Tuning a minibinder against a Paenibacillus desuccinylase-family domain

The surface this binder covers is mostly loops, with a valine, a proline and a few aromatic rings set among several arginines. It belongs to a Paenibacillus protein with a succinylglutamate desuccinylase/aspartoacylase catalytic domain.

The target sequence: MSVRQHTLAPNTAFATPYYVINSHRSGPVFMIVSGIHGNEPASIAAAQALAGKFQRSELTLGRGKLIIVPLVNQRAYRRKSRGVPDLNRTFPHTAKYRAGHPLSDALFALAKRHRPVWYLDLHEANGLSQHNPRRVGQTLMVSRGTRAASAARRIISIMNRSVSVPSYRFNIKHRERAGTSRMAVQQLLGAKAVTVETCWSLDFALRVKYQQRIVRHFLKAAGMMN

The starting 90-residue minibinder: KKKKSLKEIMEEIKEEMEKFSFFNKEDMKELDKIIEKVEKSGDVYEIMEEYWDFLENLIDEAENEEQQEAKEKMKKKFTKFVVEYYLEEE

Predicted structure:
């Protein structure tokens, strides 16, 4: 297993590090992004912690290749803001469309170059979905009738066995919005794509734990970890 | 290349909006309120975020493909401005 650091959008004011974990065994490509929004810190902390664990060999990748972009929007993170433009409205809707933002263009180009089978976009949200069906906190977002949806249902079942507070339990949402990274990679590149949403109202450490556990369950489902 | 101010790009987009009948008085009033905040020494990032939300709401309200395309073009124009703003902030 090797871990190499690279730069997204290099030689620009938007540059941010990403990591390529290579098992050196045949298998799927799995891509994880976090920090498309800068005010969702538990997702960012979870992605950074996972990358660090692979770098220190505290986790090993059994098969395939894993790409982690822990903090896409550095400027939004420093400002503790969602970011302007909202980067998750700038991804392509058609093969010929270009977002015109260096980060979303570079992130999509990275995904296109590596051709991930799995794509996870890590987020947080205001409001528990168990309290209000219009909210998305504590959800996995997937498109109906996909293999991503089937995997998400199984993983939610596993996660919820250890979620004792009923309002914290995860559920599925089927929202689709043009310009998001999930929809772009799914529709244009054919990936099994999931958006992960922890809820801001939960304790920070718990949100980080949930993000890491969900990612590890998807990696296991992909046959990339035991 | 001439550098545009935040006010100048917002006024430019306002002029483009005025060419279309599907932008109502309430849309134009809301835009004017946001432009006014630039003059009151507000946080540039907060004003850009508010303007972005305004553009997204316009897109969400589009009733047909013609309206959608016009509103998306304005969003792309503002995106280009913000990217250039960030590149020149140093």
């Amino acid at each position: 297993m090797s871990v190499r650091q690279h730069t997204l959008a290099p030689n620009t004011a938007f540059a941010t590090p990403y990591y390529v974990i290579n098992s050196h065994r045949s298998g799927p490509v799995f891509m994880i992004v976090s920090g498309i929004h800068g005010n969702e810190p538990a997702s960012i902390a979870a992605a950074q912690a996972l990358a660090g664990k692979f770098q220190r060999s505290e986790l090993t990748l059994g098969r395939g290749k894993l790409i982690i972009v822990p903090l896409v929007n550095q400027r939004a993170y420093r400002r503790k803001s969602r970011g302007v433009p909202d980067l998750n409205r700038t991804f392509p809707h058609t093969a010929k469309y270009r977002a015109g933002h260096p980060l979303s263009d570079a992130l999509f180009a990275l995904a296109k170059r590596h051709r991930p089978v799995w794509y996870l976009d890590l987020h947080e949200a205001n409001g528990l979905s168990q309290h209000n069906p219009r909210r998305v906190g504590q959800t996995l977002m997937v498109s109906r009738g996909t293999r991503a949806a089937s995997a998400a249902r199984r993983i939610i079942s596993i996660m919820n066995r250890s979620v004792s507070v009923p309002s914290y339990r995860f559920n599925i949402k089927h929202r689709e919005r043009a310009g998001t990274s999930r929809m772009a990679v799914q529709q244009l590149l054919g990936a099994k794509a999931v958006t992960v949403e922890t809820c801001w109202s939960l304790d920070f450490a718990l949100r980080v734990k949930y993000q890491q556990r969900i990612v590890r369950h998807f990696l296991k489902a992909a046959g990339m970890m035991n | 290349k001439k550098k545009k101010s935040l006010k100048e790009i917002m006024e430019e987009i306002k002029e483009e909006m005025e060419k279309f009948s599907f932008f109502n008085k309430e849309d134009m009033k809301e835009l004017d309120k946001i432009i006014e905040k630039v003059e009151k020494s507000g946080d540039v990032y907060e004003i850009m975020e508010e303007y972005w939300d305004f553009l997204e709401n316009l897109i969400d309200e589009a009733e047909n493909e013609e309206q959608q395309e016009a509103k998306e073009k304005m969003k792309k124009k503002f995106t280009k401005f913000v990217v250039e703003y960030y590149l020149e902030e140093e």

Every structure and outcome here comes from computation, and none has been checked at the bench.

The binder meets the target with its third and fourth helices. On helix 3, Met48, Glu49 and Trp52 gather around the target's Val84, while Glu56 and Asp60 reach toward target arginines. On helix 4, Thr79, Val82, Val83 and Tyr86 cover a stretch that includes the target's Pro85 and Phe14. This design is the current lead until a mutant beats it.

The V83I/E90A mutant's predicted affinity for the target decreases. The binder's Val83 sits against the target's Phe14, His101 and Pro102, whereas the longer isoleucine shifts toward Ala99 and Gly100, keeping His101. Ala90, in the binder's tail, only grazes the target. Some contacts form elsewhere, but the binder's Glu56 and Asp60 lose their salt bridges to the target's Arg177. That shift may be the cost, though neither edit can be blamed alone.

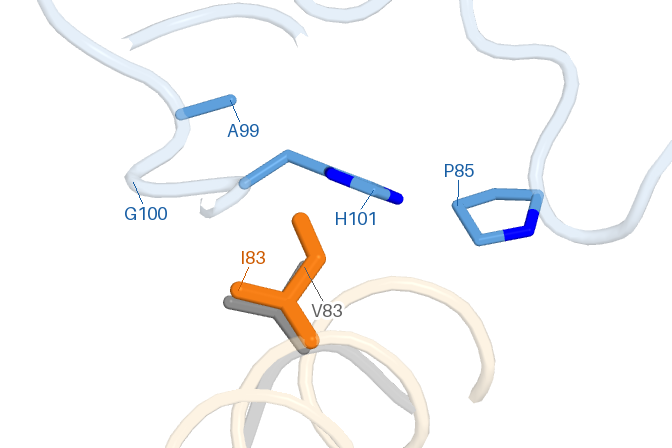
V83I near the target's Pro85, Ala99, Gly100 and His101, with the old binder laid onto the new pose, the old side chain gray, the new one orange and target residues blue. The close-ups each come from a single predicted structure, whose polar contacts are dashed; the description keeps to bonds found in a majority of the models.

With M48L, the complex is predicted to hold together less tightly than with the current lead. Both side chains rest on the target's Val84, and the only contact lost is a distant one, between the binder's Lys76 and the target's Tyr97. Flexible methionine may fit better than branched leucine, but the contacts do not settle it.

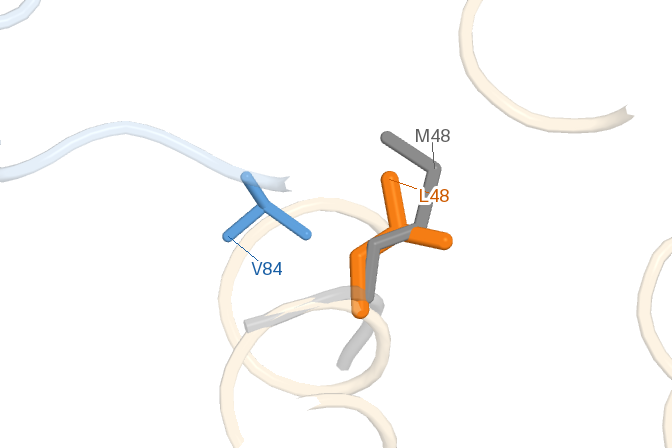
M48L beside the target's Val84.

I9N is expected to be about as effective a binder as the current lead. Position 9 lies on helix 1, where neither isoleucine nor asparagine makes steady contact with the target. The lead stays.

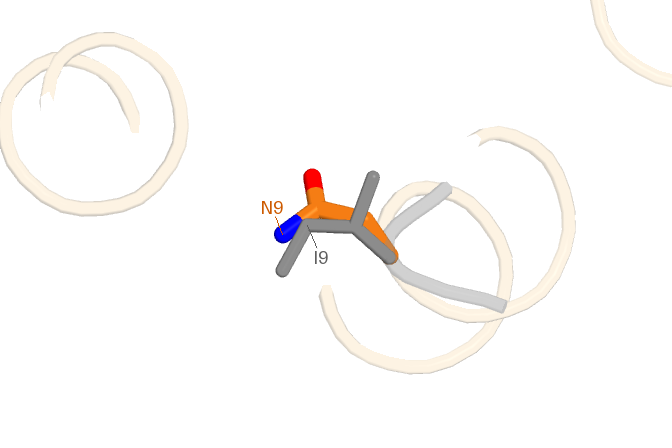
I9N, with no target residue close enough to draw.

W52Y/D60E/F78I/Y86E performs far worse than the current lead in the model, which finds no reliable way to dock it. In the lead, Trp52 spans the target's Val84, Pro85, Asp86 and Arg89, and Tyr86 lies against Phe14 and Arg75 while hydrogen bonding to the Val84 backbone. The binder's Asp60 pairs with Arg177, and its Phe78 just brushes Val84. Shrinking or replacing three aromatic rings plausibly removes too much packing, but the individual costs cannot be separated.

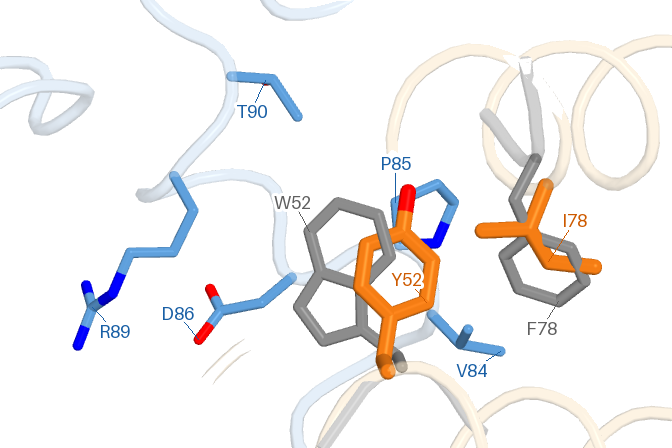
W52Y and F78I laid onto the earlier design's pose, near the target's Val84, Pro85, Asp86, Arg89 and Thr90.

For Y45F/E46K, the modelled interface is likely worse than the current lead's. On helix 3, Phe45 leans on the target's Arg79 just as tyrosine does. Position 46 goes from no steady contact to skimming that arginine, now with a positive charge. Repulsion could explain the drop, as could the missing tyrosine hydroxyl.

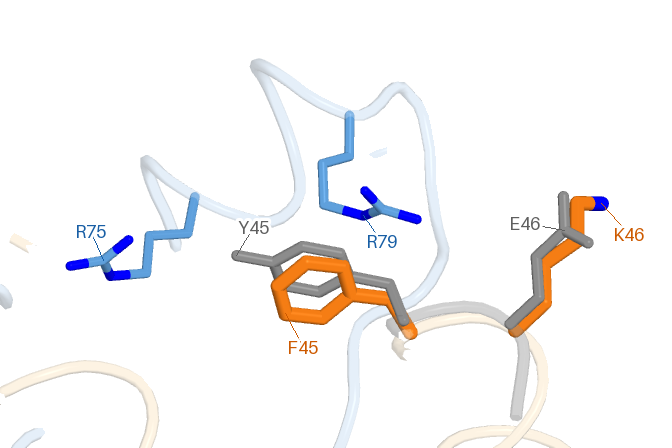
Y45F and E46K with the target's Arg75 and Arg79.

D60N lowers the predicted affinity. The binder's Asp60 forms a salt bridge with the target's Arg177, which the similarly sized but neutral asparagine hardly reaches. A few contacts appear elsewhere and one disappears, but the result suggests that negative charge is useful here.

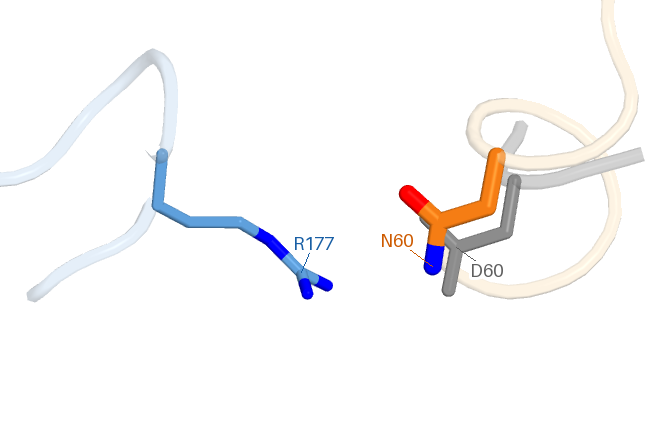
D60N and the target's Arg177.

The D43S/Y45F/E56R/Y86K complex is computed to be far looser than the current lead's, with no dependable pose. The binder's Asp43 and Tyr45 normally sit by the target's Arg79, Glu56 bridges Arg89 and Arg177, and Tyr86 lies against Arg75. Removing two acids and adding two bases opposite these arginines probably creates repulsion, although no single edit is isolated.

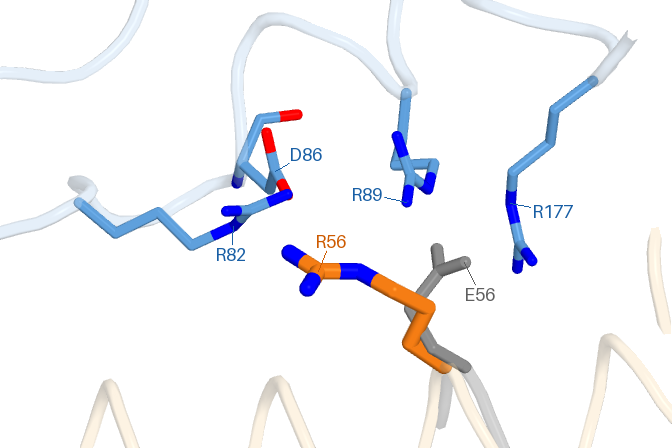
E56R laid onto the earlier design's pose, among the target's Arg82, Asp86, Arg89 and Arg177.

E49D/E56A is a far weaker binder by prediction, and it too lacks a convincing docked structure. In the lead, Glu49 lies along the target's Val84, and Glu56 pairs with Arg89 and Arg177. Aspartate keeps the charge at 49 but shortens its reach, while alanine at 56 cannot form a salt bridge. Either loss could matter.

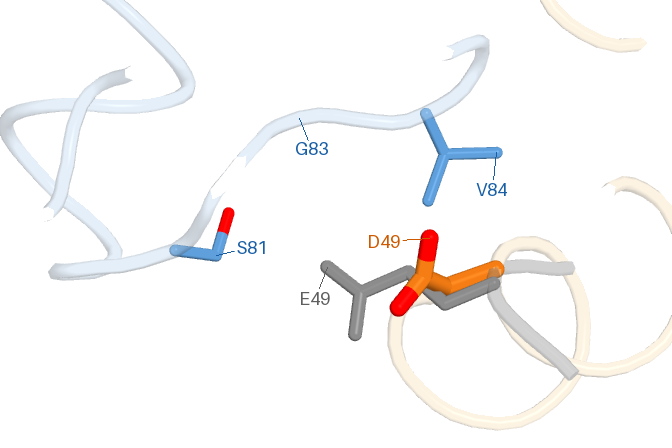
E49D near the target's Ser81, Gly83 and Val84.

Against the target, S41G/K75R/V83I/L87E is predicted to outperform the current lead. Loop position 41 stays clear of the target. Arg75 on the binder gives up lysine's hydrogen bond to the backbone of the target's Arg89 and sits close to that like charge, hardly an obvious gain. Ile83 now keeps valine's partners, the target's Phe14, His101 and Pro102, and Glu87 rests on Phe14 as leucine does. The binder's Val82 also gains contact with Val84. The contacts do not single out a cause, but V83I evidently can belong to a worse mutant or a better one. All four edits carry forward.

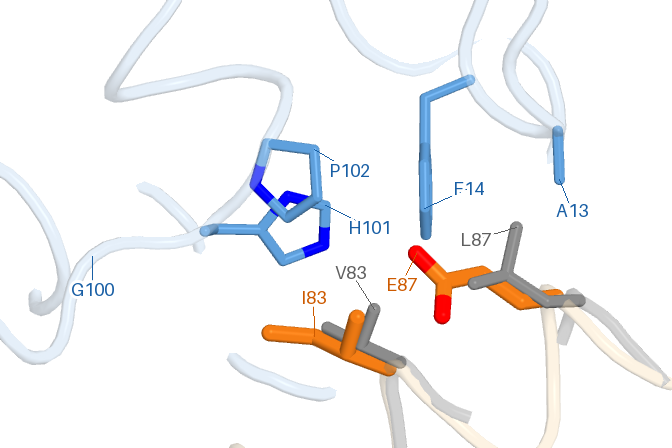
V83I and L87E by the target's Ala13, Phe14, Gly100, His101 and Pro102.

The computed interface for K76L/Y86V is likely on a level with the current lead's. Position 76 moves from the target's Tyr97 to Ala99, while the binder's Glu69 and Lys73 take up contact with Tyr97. Val86 still meets the target's Phe14 and Arg75 but loses tyrosine's packing and hydrogen bond at Val84. Gains may offset losses, so tyrosine is not indispensable in this setting. Neither edit is kept.

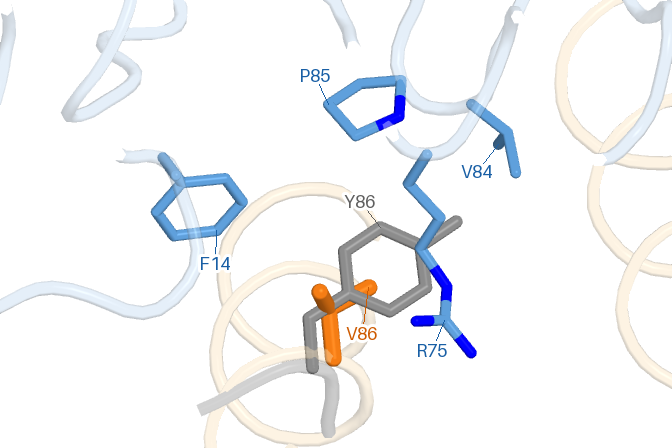
Y86V with the target's Phe14, Arg75, Val84 and Pro85.

With I83N, predicted affinity falls sharply and the model cannot place the binder with confidence. Ile83 nestles against the target's Phe14, His101 and Pro102. Asparagine is of similar size but polar, and burying its amide against these rings is probably costly. This single edit argues for a hydrophobic side chain at 83.

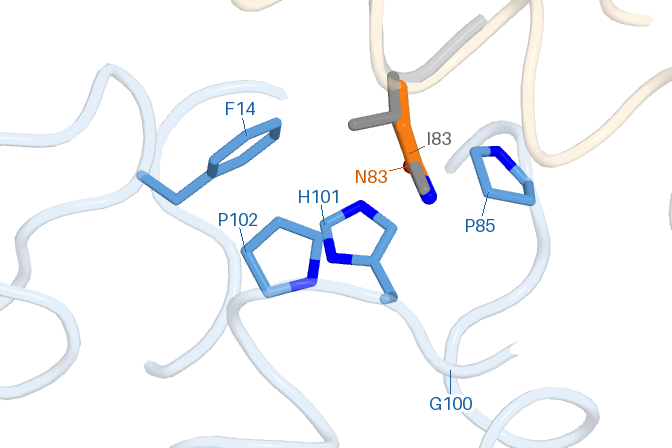
I83N laid onto the earlier design's pose, near the target's Phe14, Pro85, Gly100, His101 and Pro102.

The E72L complex is predicted to be tighter than the current lead's. Glu72, on helix 4, has no steady partner, whereas leucine settles against the target's Tyr97. A nonpolar side chain on an aromatic ring is a plausible source of the gain, and this mutant becomes the current lead.

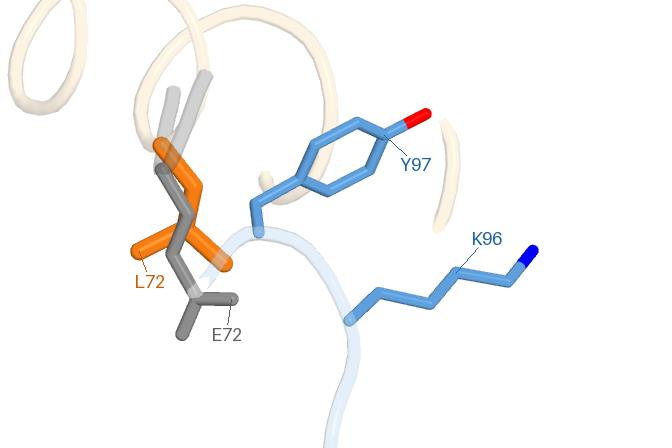
E72L beside the target's Lys96 and Tyr97.

Y45W/W52R is expected to be a much weaker binder. Trp45 keeps the contact with the target's Arg79 and adds Val84. Arg52 gains Arg82 and a hydrogen bond to the Gly83 backbone on the target, but abandons tryptophan's contacts with Pro85 and Arg89. The binder's Glu56 also loses its bridge to Arg177. Trading a broad ring for a positive charge among arginines looks like the main problem, though Trp45 may contribute.

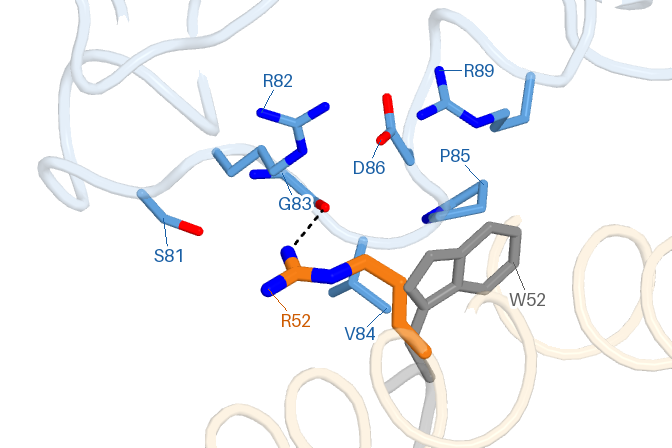
W52R along the target's loop from Ser81 to Asp86, with Arg89.

In the model, E56N/E89D fares far worse than the current lead and yields no trustworthy pose. The binder's Glu56 bridges the target's Arg89 and Arg177, while its Glu89 only skims Arg75 in this lead. Neutralizing position 56 is the likelier culprit. Every mutant that replaces Glu56 does badly, although each carries other edits too.

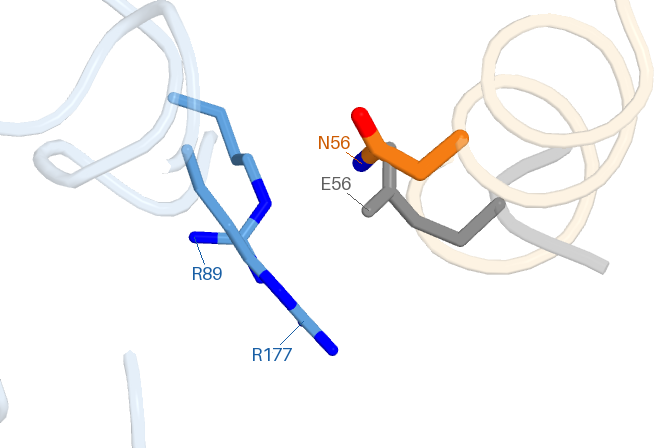
E56N with the target's Arg89 and Arg177.

D60E gives a predicted interface likely equal to the current lead's. The longer glutamate makes no steady target contact, and both it and the binder's Glu56 lose the link to the target's Arg177. That bridge therefore seems dispensable here. Alongside D60N, this hints that keeping the charge matters more than the exact pairing, though the two are tested on different leads. Asp60 stays.

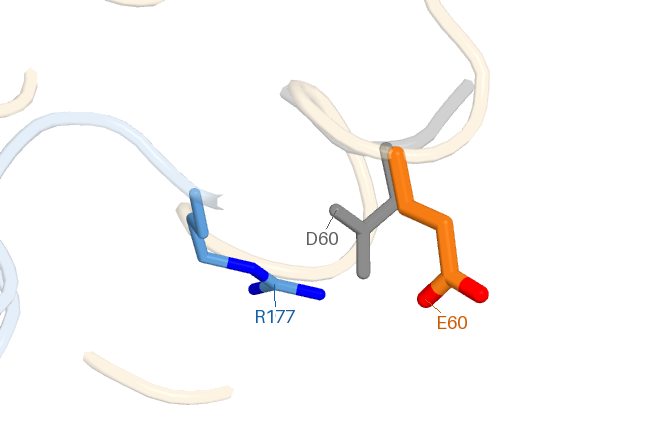
D60E and the target's Arg177.

F78M greatly reduces predicted affinity, leaving no well-defined complex. The binder's Phe78 only brushes the target's Val84, so direct contacts do not explain the loss. The ring may instead brace the binder's own helices, which would also fit the poor result for the mutant containing F78I.

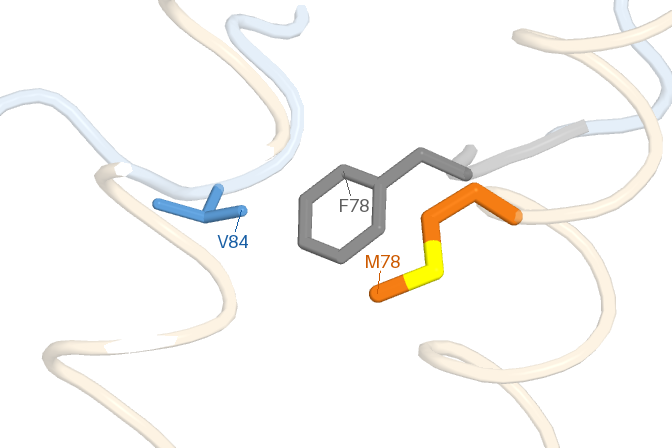
F78M near the target's Val84.

With K76G/E90A, the complex is computed to hold more tightly than with the current lead. Lys76 by now only grazes the target's Arg98 and Ala99, and glycine lightly touches Tyr97 and Ala99. Ala90 keeps glutamate's contact with the target's Ala13 but gives up a salt bridge to Arg75. Removing a positive charge near Arg98 might help, but the contacts offer no clear explanation, and E90A also appears in an earlier, weaker mutant. Both edits are kept.

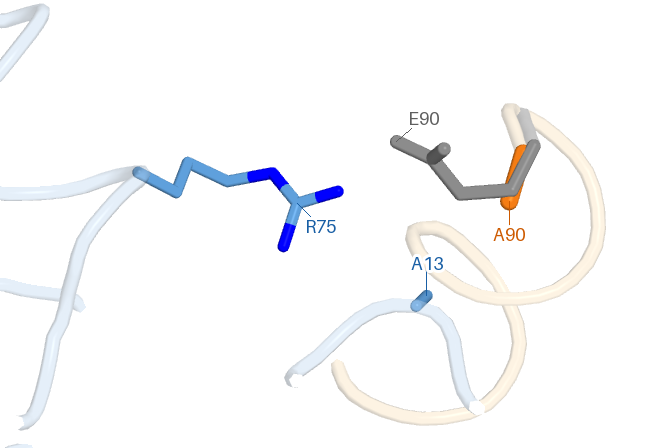
E90A with the target's Ala13 and Arg75.

That mutant is the best design overall, carrying S41G/E72L/K75R/K76G/V83I/L87E/E90A. It is predicted to bind far better than the start, with a confidently modelled interface.

Its sequence: KKKKSLKEIMEEIKEEMEKFSFFNKEDMKELDKIIEKVEKGGDVYEIMEEYWDFLENLIDEAENEEQQEAKLKMRGKFTKFVIEYYEEEA

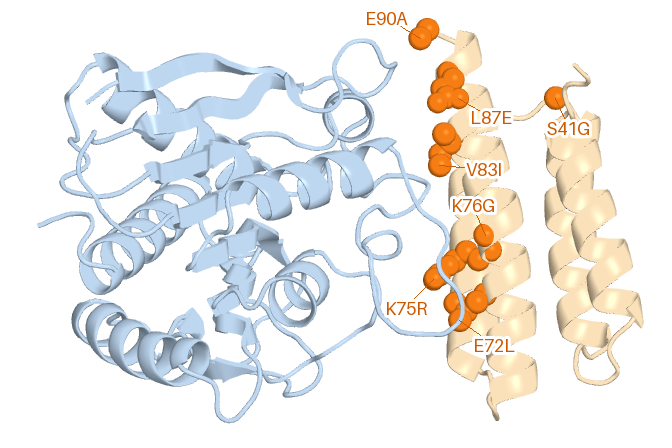
The whole final complex, with the target pale blue, the binder pale orange and side chains that differ from the start as orange spheres.

What the predictions favor against this target is a nonpolar center with acidic edges. The binder's Met48, Trp52 and Val82 cover the target's Val84 and Pro85 region, with a broad aromatic ring preferred at 52. Position 83 needs a hydrophobic side chain, valine or isoleucine, against the target's Phe14, His101 and Pro102, and position 78 favors phenylalanine despite its slight contact. Tyr86 adds a backbone hydrogen bond, though valine is tolerated alongside K76L. Leucine is favored at 72, even though Lys73 is the residue resting on the target's Tyr97 in the final model.

Around that center, the binder's Asp43, Glu56 and Glu89 pair with the target's Arg79, Arg89 and Arg75, with the strongest case for keeping Glu56, and an acid is preferred at 60. The predictions argue against putting a polar residue at 83, replacing the rings at 52 or 78, neutralizing the helix 3 acids at 56 and 60, or adding positive charge on that helix opposite the target's arginines.